Mutating a nanobody against an aldehyde-activating protein

The target was an aldehyde-activating protein from Pseudomonadota, possibly a single domain of it.

Target sequence: MNVTGGCLCKAVRFEIAAAPITARTCWCRLCQYVGAGSATVNVVFPKSAAKVTGSSAVYRCIADSGAHMNRSFCATCGTHLFSEAEERPHLLIVRAGTLDDPEIGKPEMTIWTKTAPSWACFDPALPQHEGPAPPAK

The binder was a nanobody of 117 residues, numbered here sequentially along the chain.

Starting sequence: QVQLQESGGGLVQAGGSLRLSCKASGITDSIRITTWYRQAPGKERELVALISRDGDTYTVDSVKGRFTISRDNVQNTVYLEMNNLKPEDTAVYYCNAADGIDLGEYWGQGTQVTVSS

Modelled complex:
Amino acid sequence: MNVTGGCLCKAVRFEIAAAPITARTCWCRLCQYVGAGSATVNVVFPKSAAKVTGSSAVYRCIADSGAHMNRSFCATCGTHLFSEAEERPHLLIVRAGTLDDPEIGKPEMTIWTKTAPSWACFDPALPQHEGPAPPAK
Amino acid sequence: QVQLQESGGGLVQAGGSLRLSCKASGITDSIRITTWYRQAPGKERELVALISRDGDTYTVDSVKGRFTISRDNVQNTVYLEMNNLKPEDTAVYYCNAADGIDLGEYWGQGTQVTVSS
């Protein structure tokens, strides 16, 4: 599978030679800042399968989980593209809106619902978690 | 959580064939992508082929048409069928699994493939 996408102005482009590991709608507060009044749909890929062309700006922050996050966005058009946790360097998280085919980013669950605003709408067919996804059994 | 065991490597003459196996044990139904990598002496580890839970496959151009990745869900085993082997295919081949729940990454210990000219 070859997934493609990039920022609105196309200064940053990517190709990913893998299907997504998972995709999640996240309502944590940091994701709300990225989502401009909504959640962010975060699509997780193996970083080794990704090739990125062009340069993005990076905002470094600490996630609610304590992870050291690098959040990449296009300095020209403002599109938020990626996040990467330093603790999980094998993963690249891609914003679903940057995918050329947005159907690839279909979420499998909704997380951090406890910080969603009261007017948020959730897909009732998907599992919901008040915080992060629970660990594997 | 997930343990991977590679097998099927060995010494083969150029033009020959081998089938590598990657057997998974533990919490295997959470695996979303299984990938074969290889690392030749003095080189960086490189992706060779991958297979998703849904059966989508990808194979890098350098081995396309010669290598085929497949999965047996009953045996929890991913195979790499390698045909028309060339000396440049000589490497340690590693199996990798990506988990869709805890987002972990799991590696086997590797299996040596040596192709003599």

The target's site included strand residues Ile21, Arg24, Val44 and Leu91, loop residues Arg88 and His90, and the tail from Pro134 to Lys137. The binder's CDR3 loop lay across it, with CDR1, CDR2 and the framework making neighbouring contacts. All structures and binding effects described here came from computation, not from laboratory measurement. Each variant was built from, and compared with, the best design so far, called the reference. All mutations were in the binder.

Following p.Ile101Glu and p.Asp102Tyr together, the complex showed greatly impaired predicted binding. Binder Ile101 had packed against target Pro135 and Ala136, while the backbones of positions 101 and 102 had hydrogen-bonded to target Arg24 and Arg88, respectively. The variant could not be placed reliably. A charge beside the nonpolar tail residues may have been costly, but the two mutations could not be judged separately.

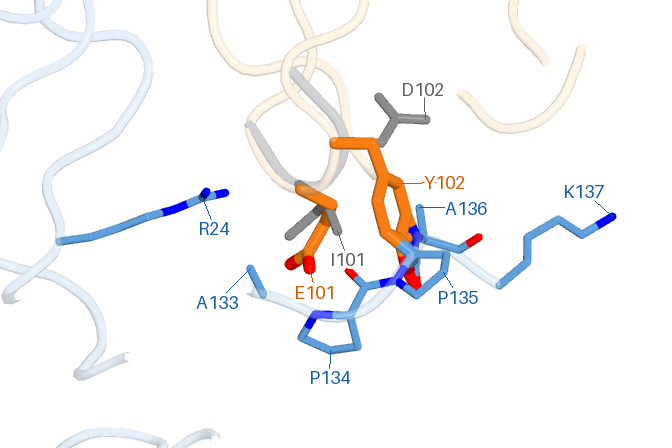
Mutations p.Ile101Glu and p.Asp102Tyr near target Arg24 and Ala133 to Lys137, with old side chains gray, new ones orange and target residues blue. The close-ups each come from a single predicted structure, whose polar contacts are dashed; the text counts only contacts that most of the models share.

In the next variant, p.Leu103Tyr rendered the binder far less sticky in the prediction. Leucine had rested against target Arg88 and Leu91, its backbone hydrogen-bonded to His90. No dependable complex emerged with tyrosine, whose rigid, hydroxyl-tipped ring was perhaps too large for that space.

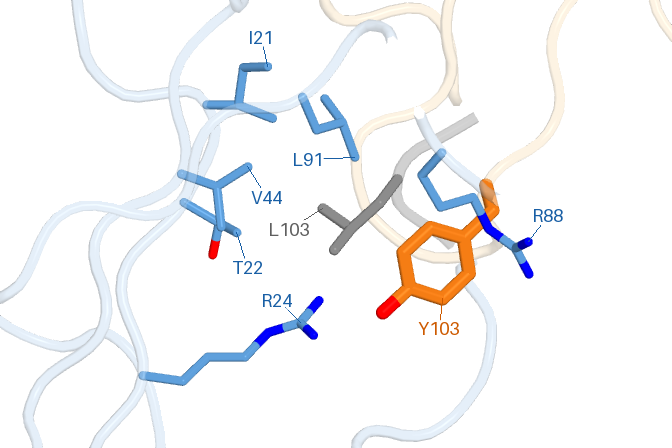
Mutation p.Leu103Tyr near target Ile21, Val44, Arg88 and Leu91.

When p.Leu103Pro was made instead, predicted binding went down sharply. The binder's position became uncertain. Proline has less reach than leucine, constrains the backbone and lacks an amide hydrogen, any of which could have disturbed the contacts with target His90 and Leu91.

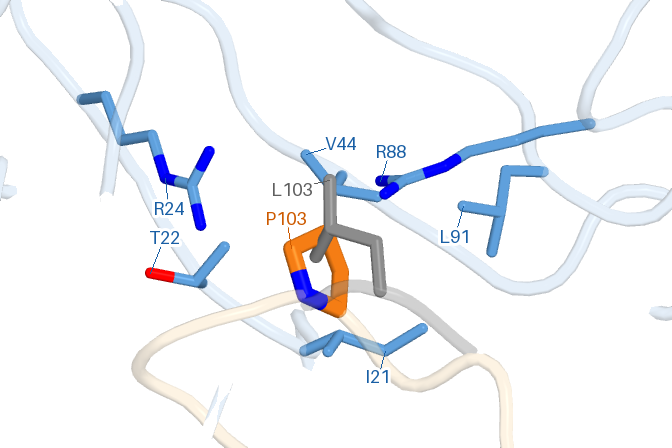
Mutation p.Leu103Pro near target Ile21, Val44, Arg88 and Leu91.

Frankly, the p.Gly100Leu mutant looked like a big step backward in the model. The glycine backbone had hydrogen-bonded to target Arg24, whereas the mutant had no trustworthy placement. Glycine fits tight spaces and unusual backbone angles, and this loop may have needed either property.

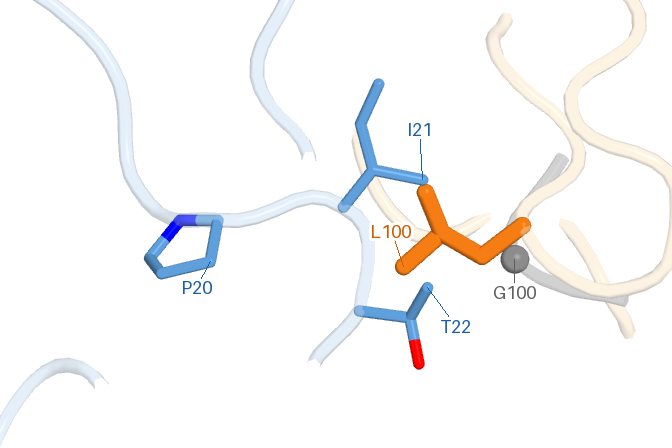
Mutation p.Gly100Leu laid onto the reference pose, near target Pro20, Ile21 and Thr22.

Within CDR3, p.Gly104Thr strongly disfavored predicted binding. Glycine had only grazed target His90, so lost contacts hardly explained why the complex became uncertain. Threonine branches close to the backbone and may have strained the loop.

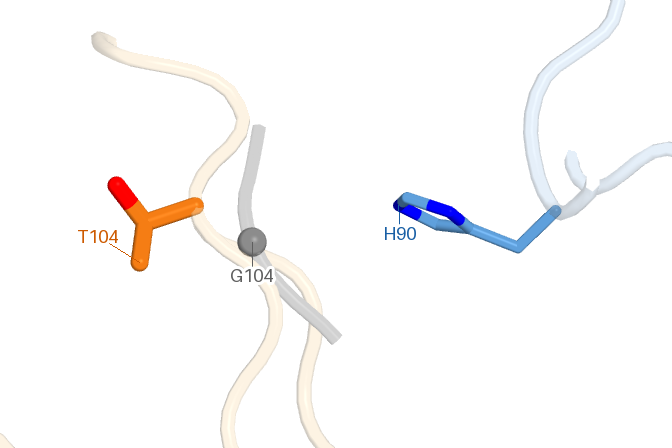
Mutation p.Gly104Thr beside target His90.

Following p.Ile101Leu, the complex showed improved predicted binding, and this variant became the reference. Leucine kept the backbone bond to target Arg24 and the packing on Ala136, though not clearly on Pro135. Binder Asp102 gained contact with Ala136, while binder Thr57 lost its backbone bond to target Met1. These exchanges did not obviously explain the gain, but moving the branch away from the backbone may have eased the loop's fit.

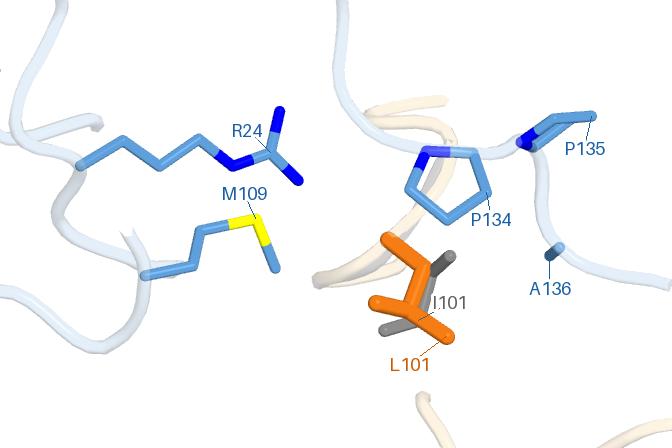
Mutation p.Ile101Leu near target Arg24, Met109 and Pro134 to Ala136.

On this background, p.Glu105Gln rendered the modelled binder much less sticky. Glutamate had packed against target His90, and glutamine gave no credible binding arrangement. Their similar shapes suggested that charge mattered, although no salt bridge had been evident there.

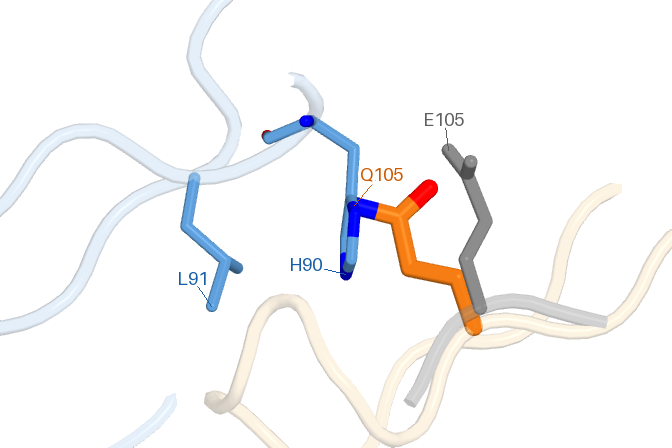
Mutation p.Glu105Gln laid onto the reference pose, near target His90 and Leu91.

When p.Ala98Ile was made, predicted binding went up greatly, and the mutation was carried forward. Alanine had reached only target Ile21, whereas isoleucine also reached His90 and Leu91. Binder Leu103 shifted its packing from target Arg24 to Val44, and binder Leu47 gained contact with target Ser48. The larger aliphatic side chain probably filled a hydrophobic gap that a methyl group had left open.

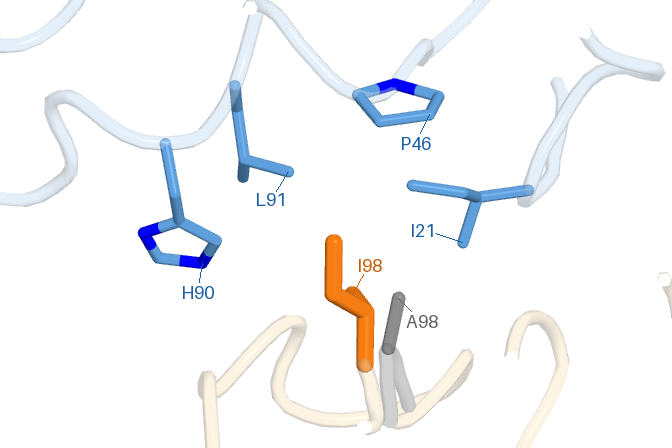
Mutation p.Ala98Ile among target Ile21, Pro46, His90 and Leu91.

Tried again alongside Ile98, p.Leu103Tyr frankly looked like a major setback in the prediction. Leucine had by then been lying against target Val44 and Leu91, and tyrosine again left the binder without a reliable position. The repetition suggested a space suited to a medium-sized aliphatic group.

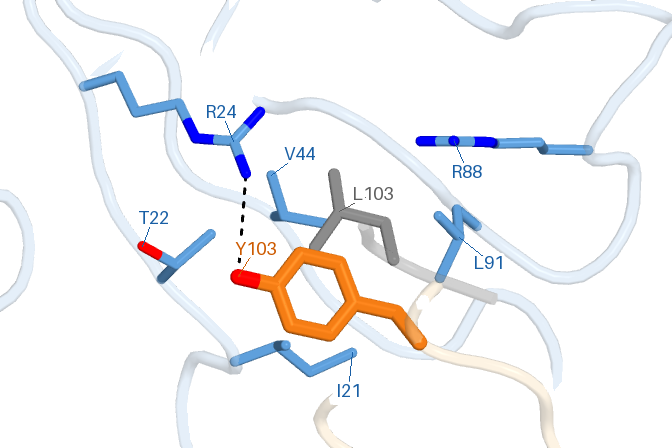
Mutation p.Leu103Tyr near target Ile21, Arg24, Val44 and Leu91.

In CDR1 and CDR3, p.Ser30Leu with p.Asp102Leu heavily disfavored predicted binding. Binder Ser30 had brushed target Ala136, while Asp102 had packed on Pro135 and Ala136 and bonded to Arg88 through its backbone. Neither leucine made a lasting contact, and binder Ile27 and Leu47 lost target Lys137 and Ala49, respectively. The binder appeared to have been displaced, though neither mutation could be singled out.

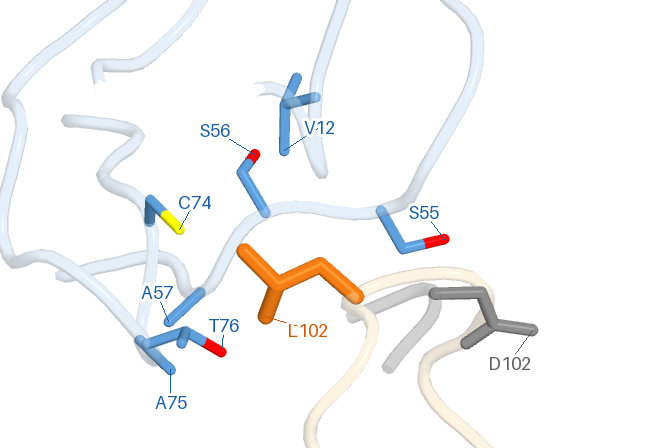
Mutation p.Asp102Leu, with the reference binder laid onto the variant's pose, near target Val12, Ser55 to Ala57 and Cys74 to Thr76.

Following p.Ser52Asp, the complex showed essentially unchanged predicted binding, and the reference stayed. Serine and aspartate alike only skimmed target Ala19, so the added charge presumably had little to gain or disturb.

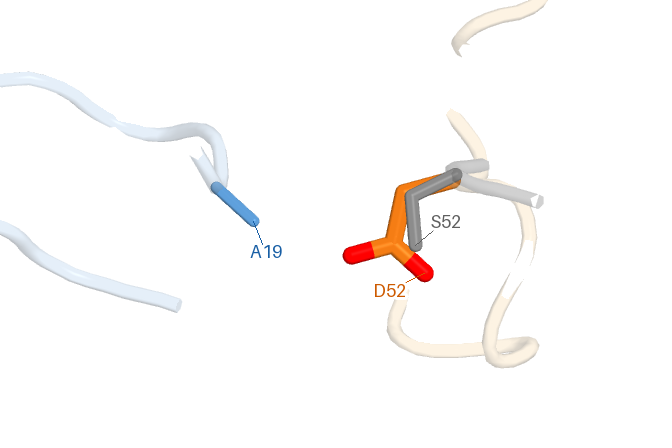
Mutation p.Ser52Asp beside target Ala19.

In combination, p.Thr57Ala and p.Gly104Asp rendered the binder stickier in the model, and both were kept. Position 57 remained in marginal contact with target Met1. Asp104 formed a salt bridge with target Arg88, where glycine had merely grazed His90, and binder Leu47 lost its packing on target Ser48. The charge pair was a plausible source of the gain, since threonine had offered neither that charge nor an unhindered backbone, but neither mutation was tested alone.

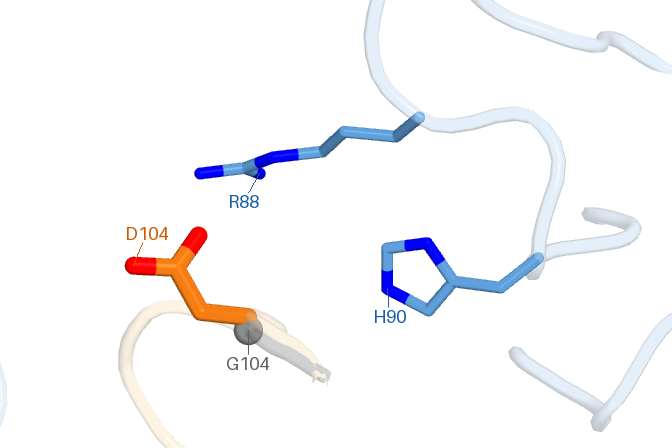
Mutation p.Gly104Asp near target Arg88 and His90.

When p.Ile33Tyr and p.Glu105Ser were made together, predicted binding went down. Tyr33 kept target Pro46, reached Ala18 and hydrogen-bonded to the backbone of Ala19, but gave up isoleucine's contact with Ile21. Binder Leu50 lost target Ala18, while Ser105 still touched His90. The lost packing, the lost charge or both may have outweighed the new hydrogen bond.

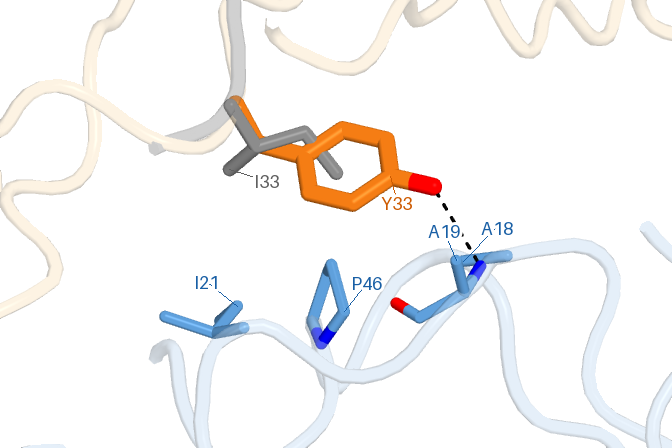
Mutation p.Ile33Tyr among target Ala18, Ala19, Ile21 and Pro46.

Revisited on this reference, p.Leu103Pro honestly looked like a long step backward for predicted binding. This time proline had identifiable contacts, packing on target Ile21 and Leu91 with a backbone bond to Arg88. However, leucine's packing on Val44 and backbone bond to His90 were gone, consistent with proline's short reach and altered backbone.

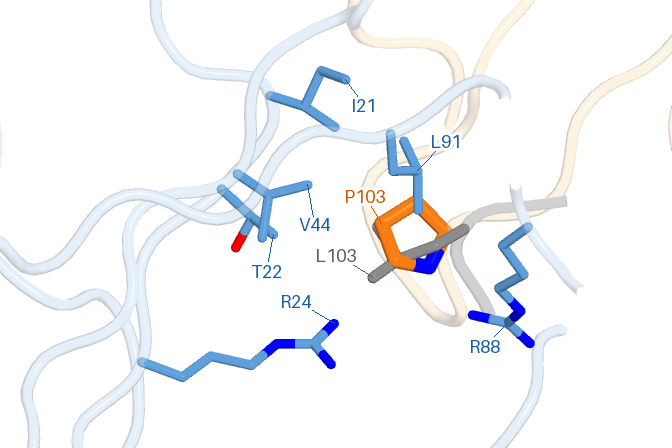
Mutation p.Leu103Pro near target Ile21, Val44, Arg88 and Leu91.

Within the binding loop, p.Ile98Tyr strongly disfavored modelled binding. Tyrosine retained target Ile21 and His90 but exchanged Leu91 for Pro46. Taken with alanine, which also missed Leu91, this suggested that the gap rewarded a matching shape more than sheer bulk.

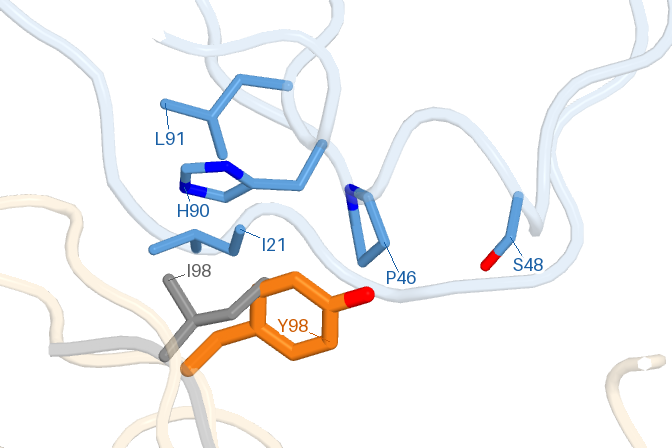
Mutation p.Ile98Tyr among target Ile21, Pro46, Ser48, His90 and Leu91.

Following p.Asp102Tyr alone, the complex showed about the same predicted binding, and the mutation was not kept. Tyrosine packed on target Pro134 and Lys137, replacing aspartate's contacts with Pro135, Ala136 and Arg88. Binder Leu101 moved from target Ala136 to Pro134, and binder Ile27 lost Lys137. Gains and losses apparently balanced. This cast suspicion on Glu101 in the first variant, although the backgrounds differed.

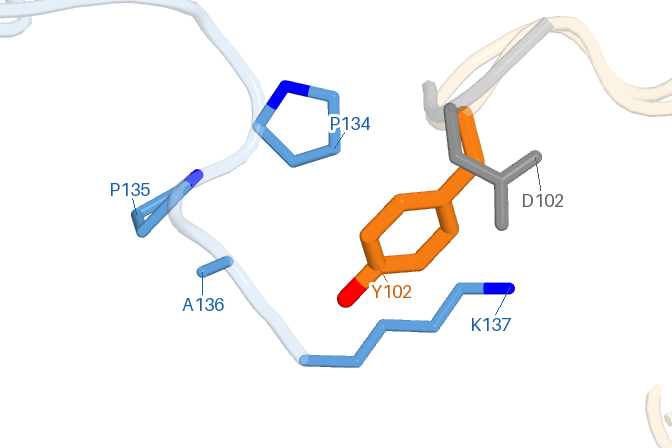
Mutation p.Asp102Tyr beside target Pro134 to Lys137.

The best design overall carried p.Thr57Ala, p.Ala98Ile, p.Ile101Leu and p.Gly104Asp. Its predicted binding was far better than that of the starting nanobody, and its interface was modelled with confidence.

Final sequence: QVQLQESGGGLVQAGGSLRLSCKASGITDSIRITTWYRQAPGKERELVALISRDGDAYTVDSVKGRFTISRDNVQNTVYLEMNNLKPEDTAVYYCNAIDGLDLDEYWGQGTQVTVSS

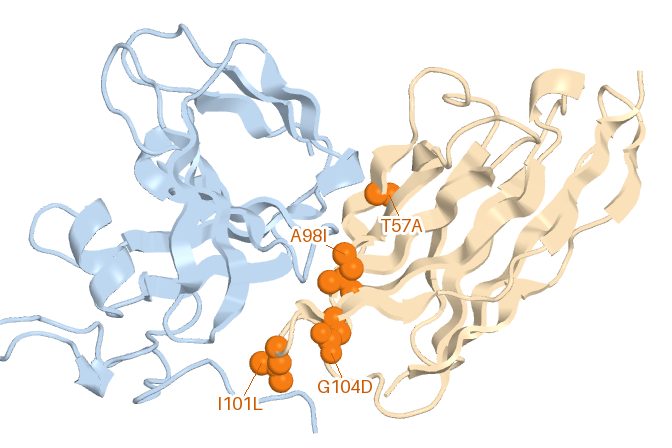
The final complex, with the target pale blue, the binder pale orange and side chains differing from the start as orange spheres.

For this target, the predictions favored medium-sized aliphatic side chains in CDR3: binder Ile98 against target Ile21, His90 and Leu91, Leu103 against Val44 and Leu91, and Leu101 against the tail. They also favored keeping Gly100, whose backbone bonded to target Arg24, and Glu105 beside target His90. An aspartate at 104, paired with target Arg88, belonged to the best design, though its own contribution was not isolated. Outside CDR3, that design retained binder Ile33 on target Ile21 and Pro46, Arg32 paired with target Glu108, and Tyr37 bonded to target Ser48, while aspartate at 52 or tyrosine at 102 made little difference. The predictions argued against tyrosine at 98 or 103, proline at 103, leucine at 100, threonine at 104 and glutamine at 105.